Researcher: The target is a bacterial cyclase: MVTLMVFHEVDDVAHWLASPKREELFGPLGIKVRAFRDPQGSNRVGVLVETPDMDTWHAALQTDQALAAMKHDGVRPDTILELTEG

The starting design is a nanobody: QVQLVESGGGLVQAGDSLRLSCAASGRTSSLHAMAWFRQAPGKEREFVAAIHLQILMTYYADSVRGRFTISKDNAKNTVNLRMNSLKSEDTAIYYCAARRGLGSRGFYDESTFDYWGQGTQVTVSS

Predicted starting complex, target first:
Amino acid sequence: MVTLMVFHEVDDVAHWLASPKREELFGPLGIKVRAFRDPQGSNRVGVLVETPDMDTWHAALQTDQALAAMKHDGVRPDTILELTEG
Amino acid sequence: QVQLVESGGGLVQAGDSLRLSCAASGRTSSLHAMAWFRQAPGKEREFVAAIHLQILMTYYADSVRGRFTISKDNAKNTVNLRMNSLKSEDTAIYYCAARRGLGSRGFYDESTFDYWGQGTQVTVSS
């Protein structure tokens, strides 16, 4: 298992937090995600990701399902920052 | 401190395919996204396609979705735009652009891109 952190902005934090799309996309692939939000109430969010490997993770993000999920959930894709364990 | 050099432009017939390449050099490890923009005569420069360099997701303007494919070379620092089913409306100067920082206004906003190539002309005759 590989652990990474992903940060990005969303259009609406409550909508994004409530969405089932992350579990629907990632659960079948053995990818676990935990959602985090900015305590100051900004549109910034974070996800702690546990994935079998980085190739599985990137392949999941390059699917039509992932694109649709990001659009539905209001993810701003140009804001995505991915950090791996040091 | 990043230089972008486009190549692959030219004159083609409607229906043809063409492949553009953008080679990035310099301090490229700081780049988070690369994109193609285009400018037709008398028009504003418009977004064509982008690729997020960490997660490798791709994004397209509606006018090119399904016809154009942006990809990153395995060797890194080179991004390609394969253009299929070209139309006269695709005639433009195509610019490669790169962004150091995270965006906040989408890939379509050219003002958020830090580095620009000189452009390569694509002309599609009917």

How does it sit?

Modeller: Every structure and binding effect here is a computational prediction, not a measurement. Numbering is sequential along each chain, not by an antibody scheme. In the binder's CDR2, H52 and Q54 hydrogen-bond to the backbone of target I80 and E82, while I55 and M57 lie against a helical patch around target L61. CDR3 gathers around target D78.

Researcher: Binder Y59 rests on target P77. True or false: Y59→F would boost affinity.

Modeller: True, predicted affinity goes up, and F59 is carried forward. Its ring still meets target P77, so the hydroxyl appears dispensable.

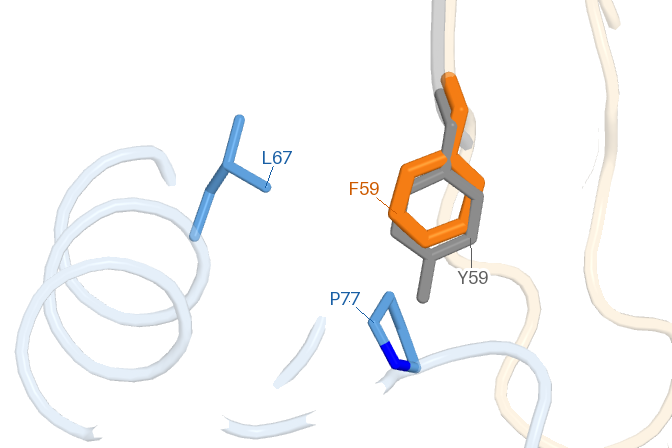
Y59→F beside target L67 and P77, with the old side chain gray, the new one orange and target residues blue. The close-ups each come from a single predicted structure, whose polar contacts are dashed; the description keeps to bonds found in a majority of the models.

Researcher: Binder H52 hydrogen-bonds to target I80, and binder L102 lies against target T79 and L81. Does H52→N + L102→R help, hurt or do neither?

Modeller: It hurts predicted binding badly, and no reliable pose emerges. Disturbing both a hydrogen bond and a hydrophobic contact may be responsible.

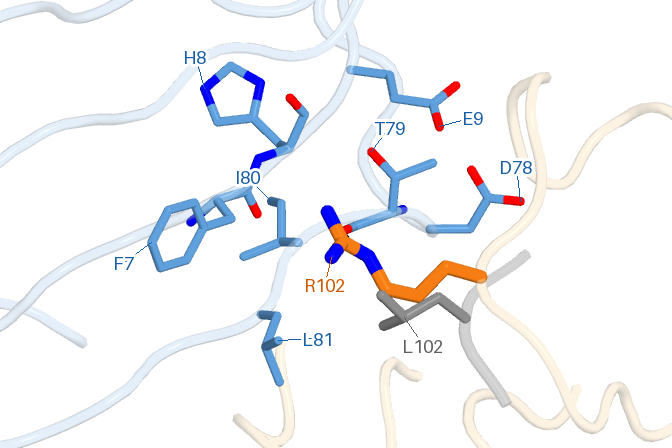
L102→R near target T79, I80 and L81.

Researcher: Binder G103 shares a backbone-to-backbone hydrogen bond with target D78. Does G103→H raise, lower or preserve binding?

Modeller: It lowers predicted binding. H103 only grazes target T79, and binder S104 and R105 also lose their bonds to target D78. Glycine probably permits a turn that histidine disfavors.

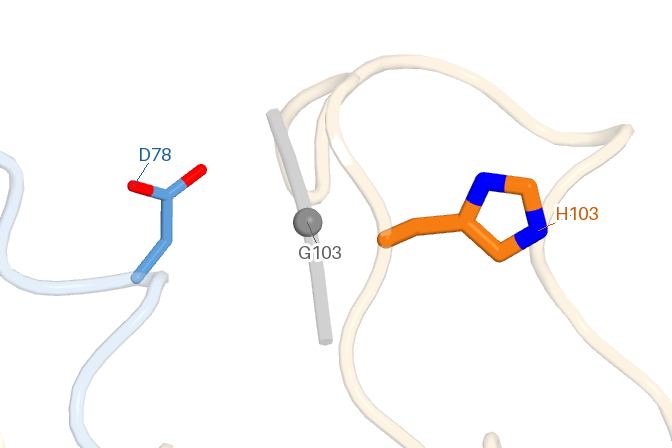
G103→H beside target D78.

Researcher: The backbone of binder G106 also bonds to target D78. What is your verdict on G106→S?

Modeller: Unfavorable; computed binding goes down. S106 keeps that bond, but binder G103 and S104 lose theirs, suggesting that even a small side chain distorts the loop.

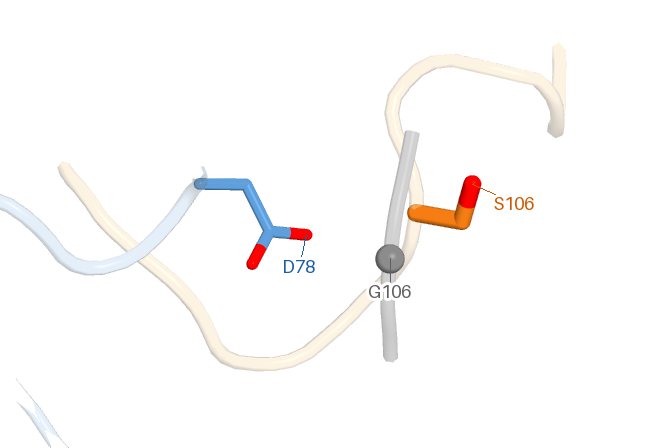
G106→S beside target D78.

Researcher: Binder R99 forms a salt bridge with target D78, and binder F107 leans on target P77 and D78. True or false: R99→L + F107→H would boost affinity.

Modeller: True, modelled affinity rises, making this the best design so far. The salt bridge goes, but the H107 backbone bonds to target D78, and binder Y108 settles against target P77. These contacts may compensate, though neither substitution can be credited alone.

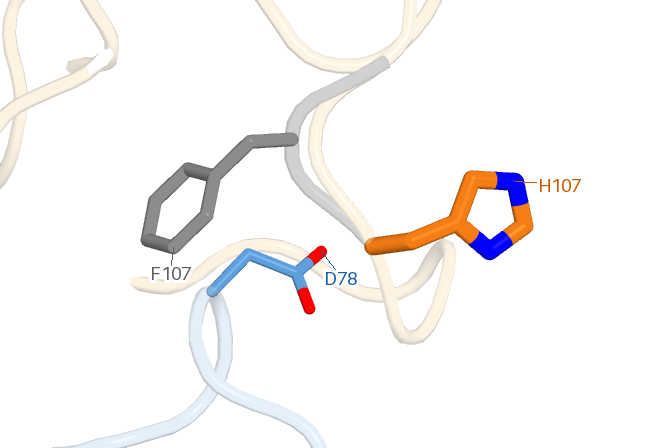
F107→H beside target D78, with the old binder laid onto the new pose.

Researcher: Binder I55 touches target L61, I80 and E82, while binder G103 bonds to the backbone of target D78. How do you rate I55→V + G103→N?

Modeller: It hurts predicted binding greatly. V55 keeps the same partners, but N103 trades the backbone pairing for another hydrogen bond to target D78, and binder M57 and F59 leave target L67. Losing glycine may shift the fit.

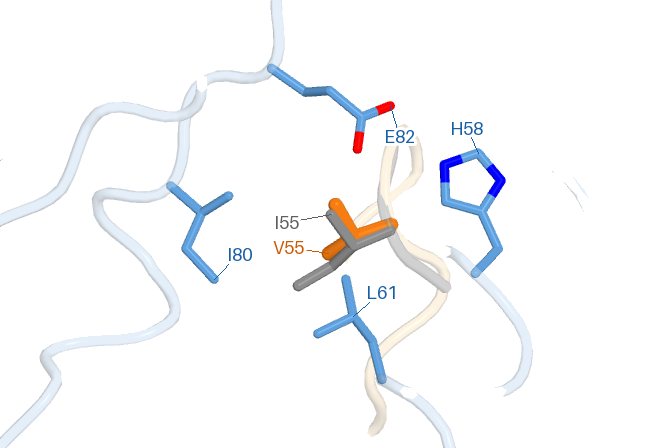
I55→V among target H58, L61, I80 and E82.

Researcher: Binder L56 brushes target Q62, and binder L102 rests on target L81. What does L56→G + L102→V do to binding?

Modeller: It sharply lowers predicted binding, leaving no dependable pose. Perhaps valine cannot reach target L81, or glycine loosens CDR2.

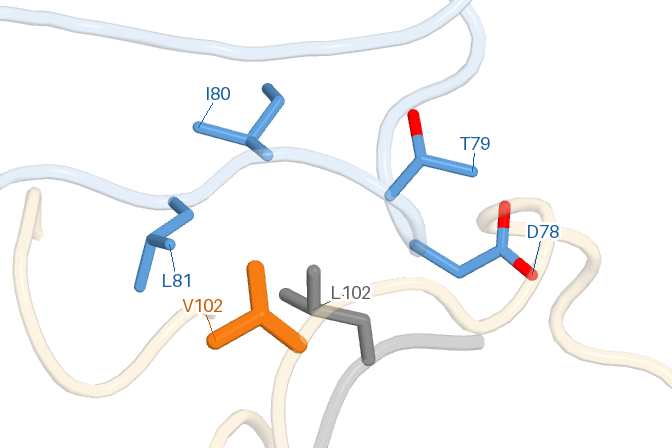
L102→V near target T79 and L81, with the variant laid onto the earlier pose.

Researcher: Binder I55 sits among target L61, I80 and E82. What is the verdict on I55→W?

Modeller: Unfavorable; expected binding falls. Tryptophan additionally reaches target V6, W57 and M70 and hydrogen-bonds to target Q62 and E82. These richer contacts do not explain the decline.

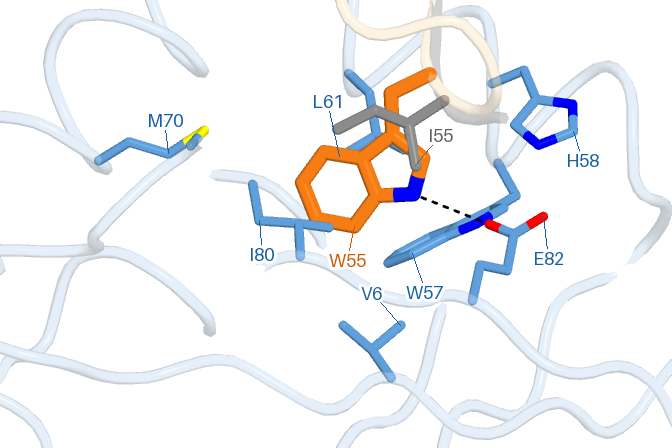
I55→W among target V6, W57, L61, M70, I80 and E82.

Researcher: Binder G106 bonds to target D78, and binder Y108 covers target P77 and D78. True or false: G106→R + Y108→E would strengthen binding.

Modeller: False; predicted affinity drops steeply. R106 scarcely meets target D78, E108 has no stable partner, and binder G103 loses its backbone bond. Arginine may deform the turn, while glutamate probably suits this acidic neighborhood poorly.

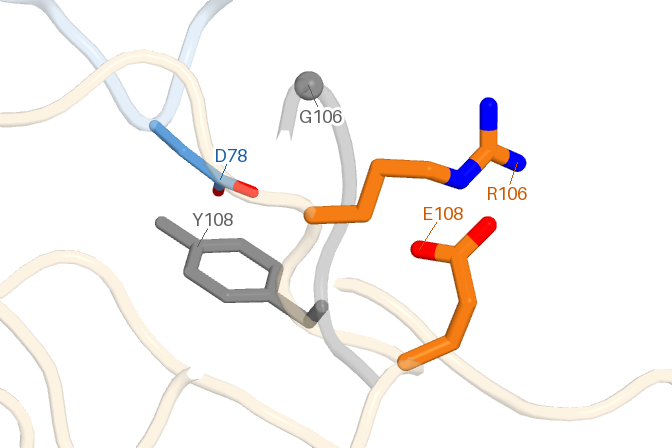
G106→R + Y108→E near target D78, with the old binder laid onto the new pose.

Researcher: Binder T58 has no lasting target contact, and binder L99 skims target D78. Is T58→I + L99→F helpful, harmful or neutral?

Modeller: Harmful, by prediction. I58 grazes target Q62 and F99 presses on target D78, but binder L102 leaves target L81. That hydrophobic contact may matter more than those gained.

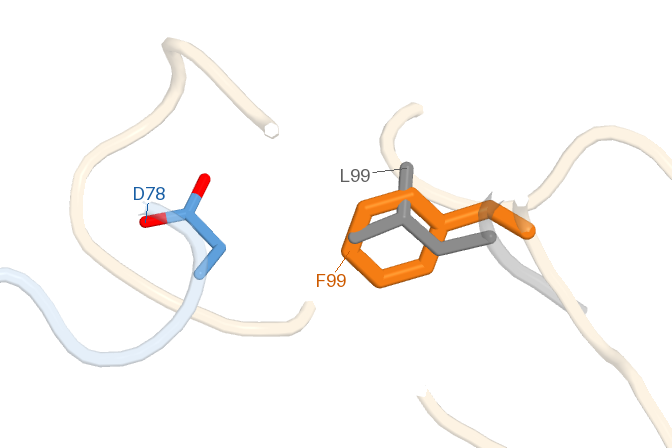
L99→F beside target D78.

Researcher: Binder G103 and R105 both bond to target D78 through their backbones. Does G103→D + R105→N raise, lower or preserve binding?

Modeller: It lowers computed binding severely, with no trustworthy pose. Aspartate could both restrict the turn and repel target D78, though its effect is not isolated.

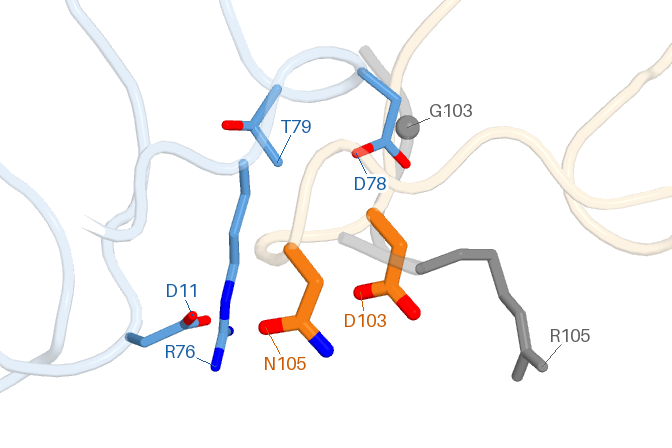
G103→D + R105→N near target R76, D78 and T79, with the variant laid onto the earlier pose.

Researcher: Binder T112 lies against target D78. How would you judge T112→V?

Modeller: Unfavorable; modelled binding weakens. Valine hardly reaches target D78. The two side chains are similar in size, so threonine's hydroxyl probably makes it the better neighbor for a carboxylate.

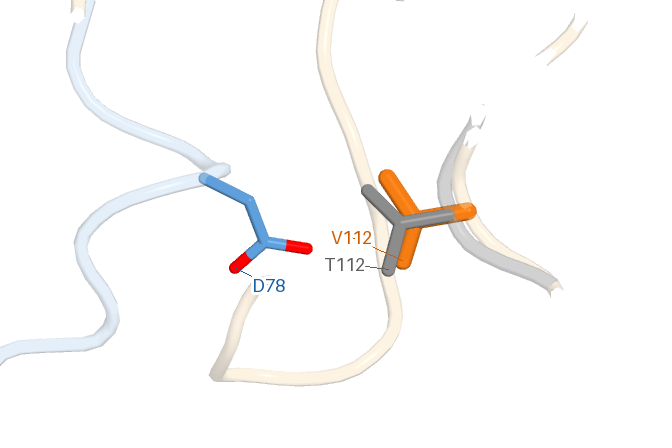
T112→V beside target D78.

Researcher: Binder H32 lightly touches target I80 and L81, as binder L56 does target Q62. True or false: H32→M + L56→Y would boost affinity.

Modeller: True, predicted affinity rises, and both join the best design so far. M32 nestles against target L81, and Y56 against target H58 and Q62. Firming up marginal contacts plausibly helps, though each substitution's share is unknown.

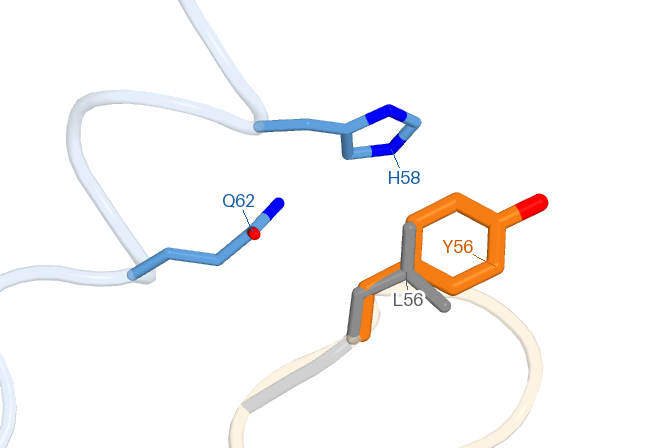
L56→Y beside target H58 and Q62.

Researcher: Binder Y56 now covers target H58 and Q62, and binder L102 meets target L81. How does Y56→L + L102→R rate?

Modeller: It hurts predicted binding. L56 loses target H58, while R102 keeps target L81 and bonds to the backbone of target T79. The lost ring, or a charge beside a hydrophobic residue, may outweigh that bond.

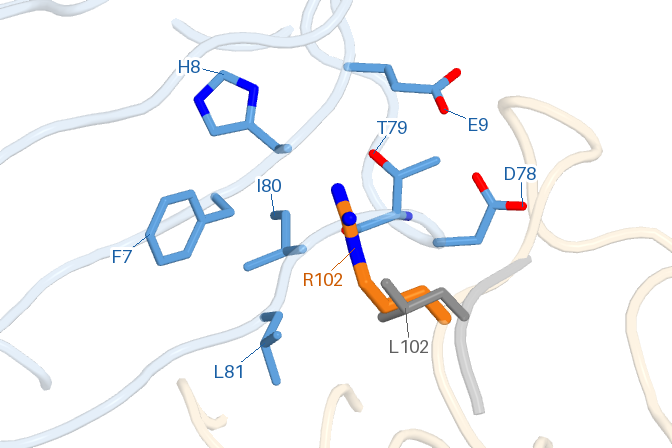
L102→R near target T79, I80 and L81.

Researcher: Binder L99 grazes target D78, and binder G106 bonds to it. Which way does L99→Y + G106→M move binding?

Modeller: Far down, in the prediction. Y99 remains marginal and M106 keeps the bond, but binder R105 approaches the likewise positive target R76, and binder Y56 loses its contacts. A reshaped loop may tilt the binder.

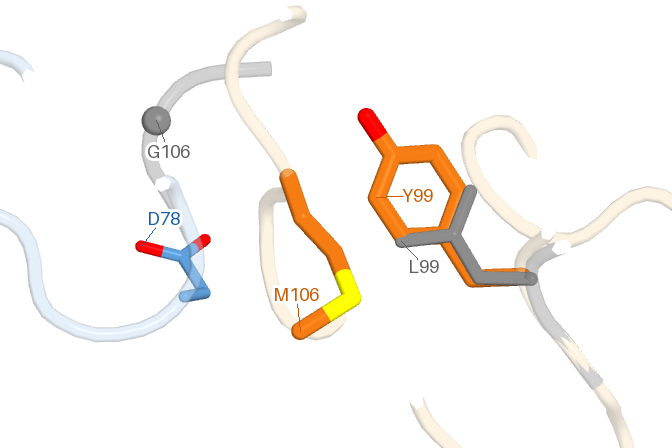
L99→Y + G106→M near target D78, with the old binder laid onto the new pose.

Researcher: With binder G106 still bonded to target D78, what is your verdict on G106→R alone?

Modeller: Very unfavorable; predicted binding plunges, and no credible pose remains. Arginine is damaging even with binder Y108 intact, consistent with a turn that needs glycine.

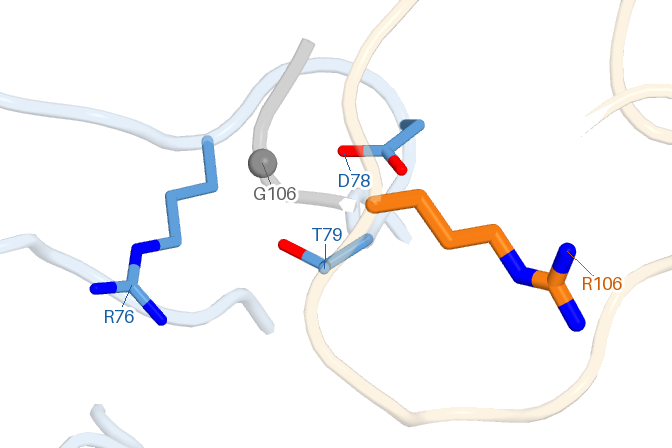
G106→R near target R76, D78 and T79, with the variant laid onto the earlier pose.

Researcher: Which design is best overall?

Modeller: The one carrying H32→M + L56→Y + Y59→F + R99→L + F107→H. Its predicted binding is far better than the starting design's, and its interface is modelled with confidence: QVQLVESGGGLVQAGDSLRLSCAASGRTSSLMAMAWFRQAPGKEREFVAAIHLQIYMTFYADSVRGRFTISKDNAKNTVNLRMNSLKSEDTAIYYCAALRGLGSRGHYDESTFDYWGQGTQVTVSS

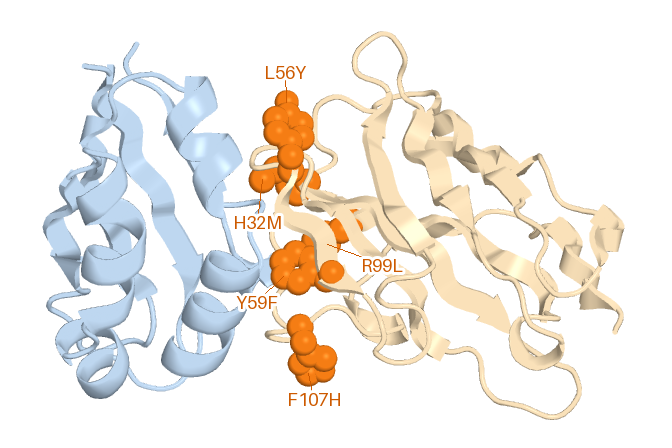
The final complex, with the target pale blue, the binder pale orange and side chains that differ from the start as orange spheres.

Researcher: What does this target want from a binder?

Modeller: The predictions favor cradling target D78 in backbone hydrogen bonds from binder residues 103 to 107, with the aromatic Y108 and small, polar T112 alongside. A salt bridge from binder position 99 is not required.

They also favor hydrophobic binder side chains nearby: M32 and L102 on target L81, a medium-sized I55 on target L61 and I80, M57 on target A66, L67 and M70, and F59 on target L67 and P77. Polar binder H52 and Q54 hold the target's backbone, and the ring of binder Y56 covers target H58 and Q62.

Above all, they argue against replacing binder G103 or G106, since every variant that does so fares worse. They also disfavor tryptophan at binder 55 and valine at 112 and, less certainly because the substitutions come in pairs, replacing binder H52, L102 or Y108.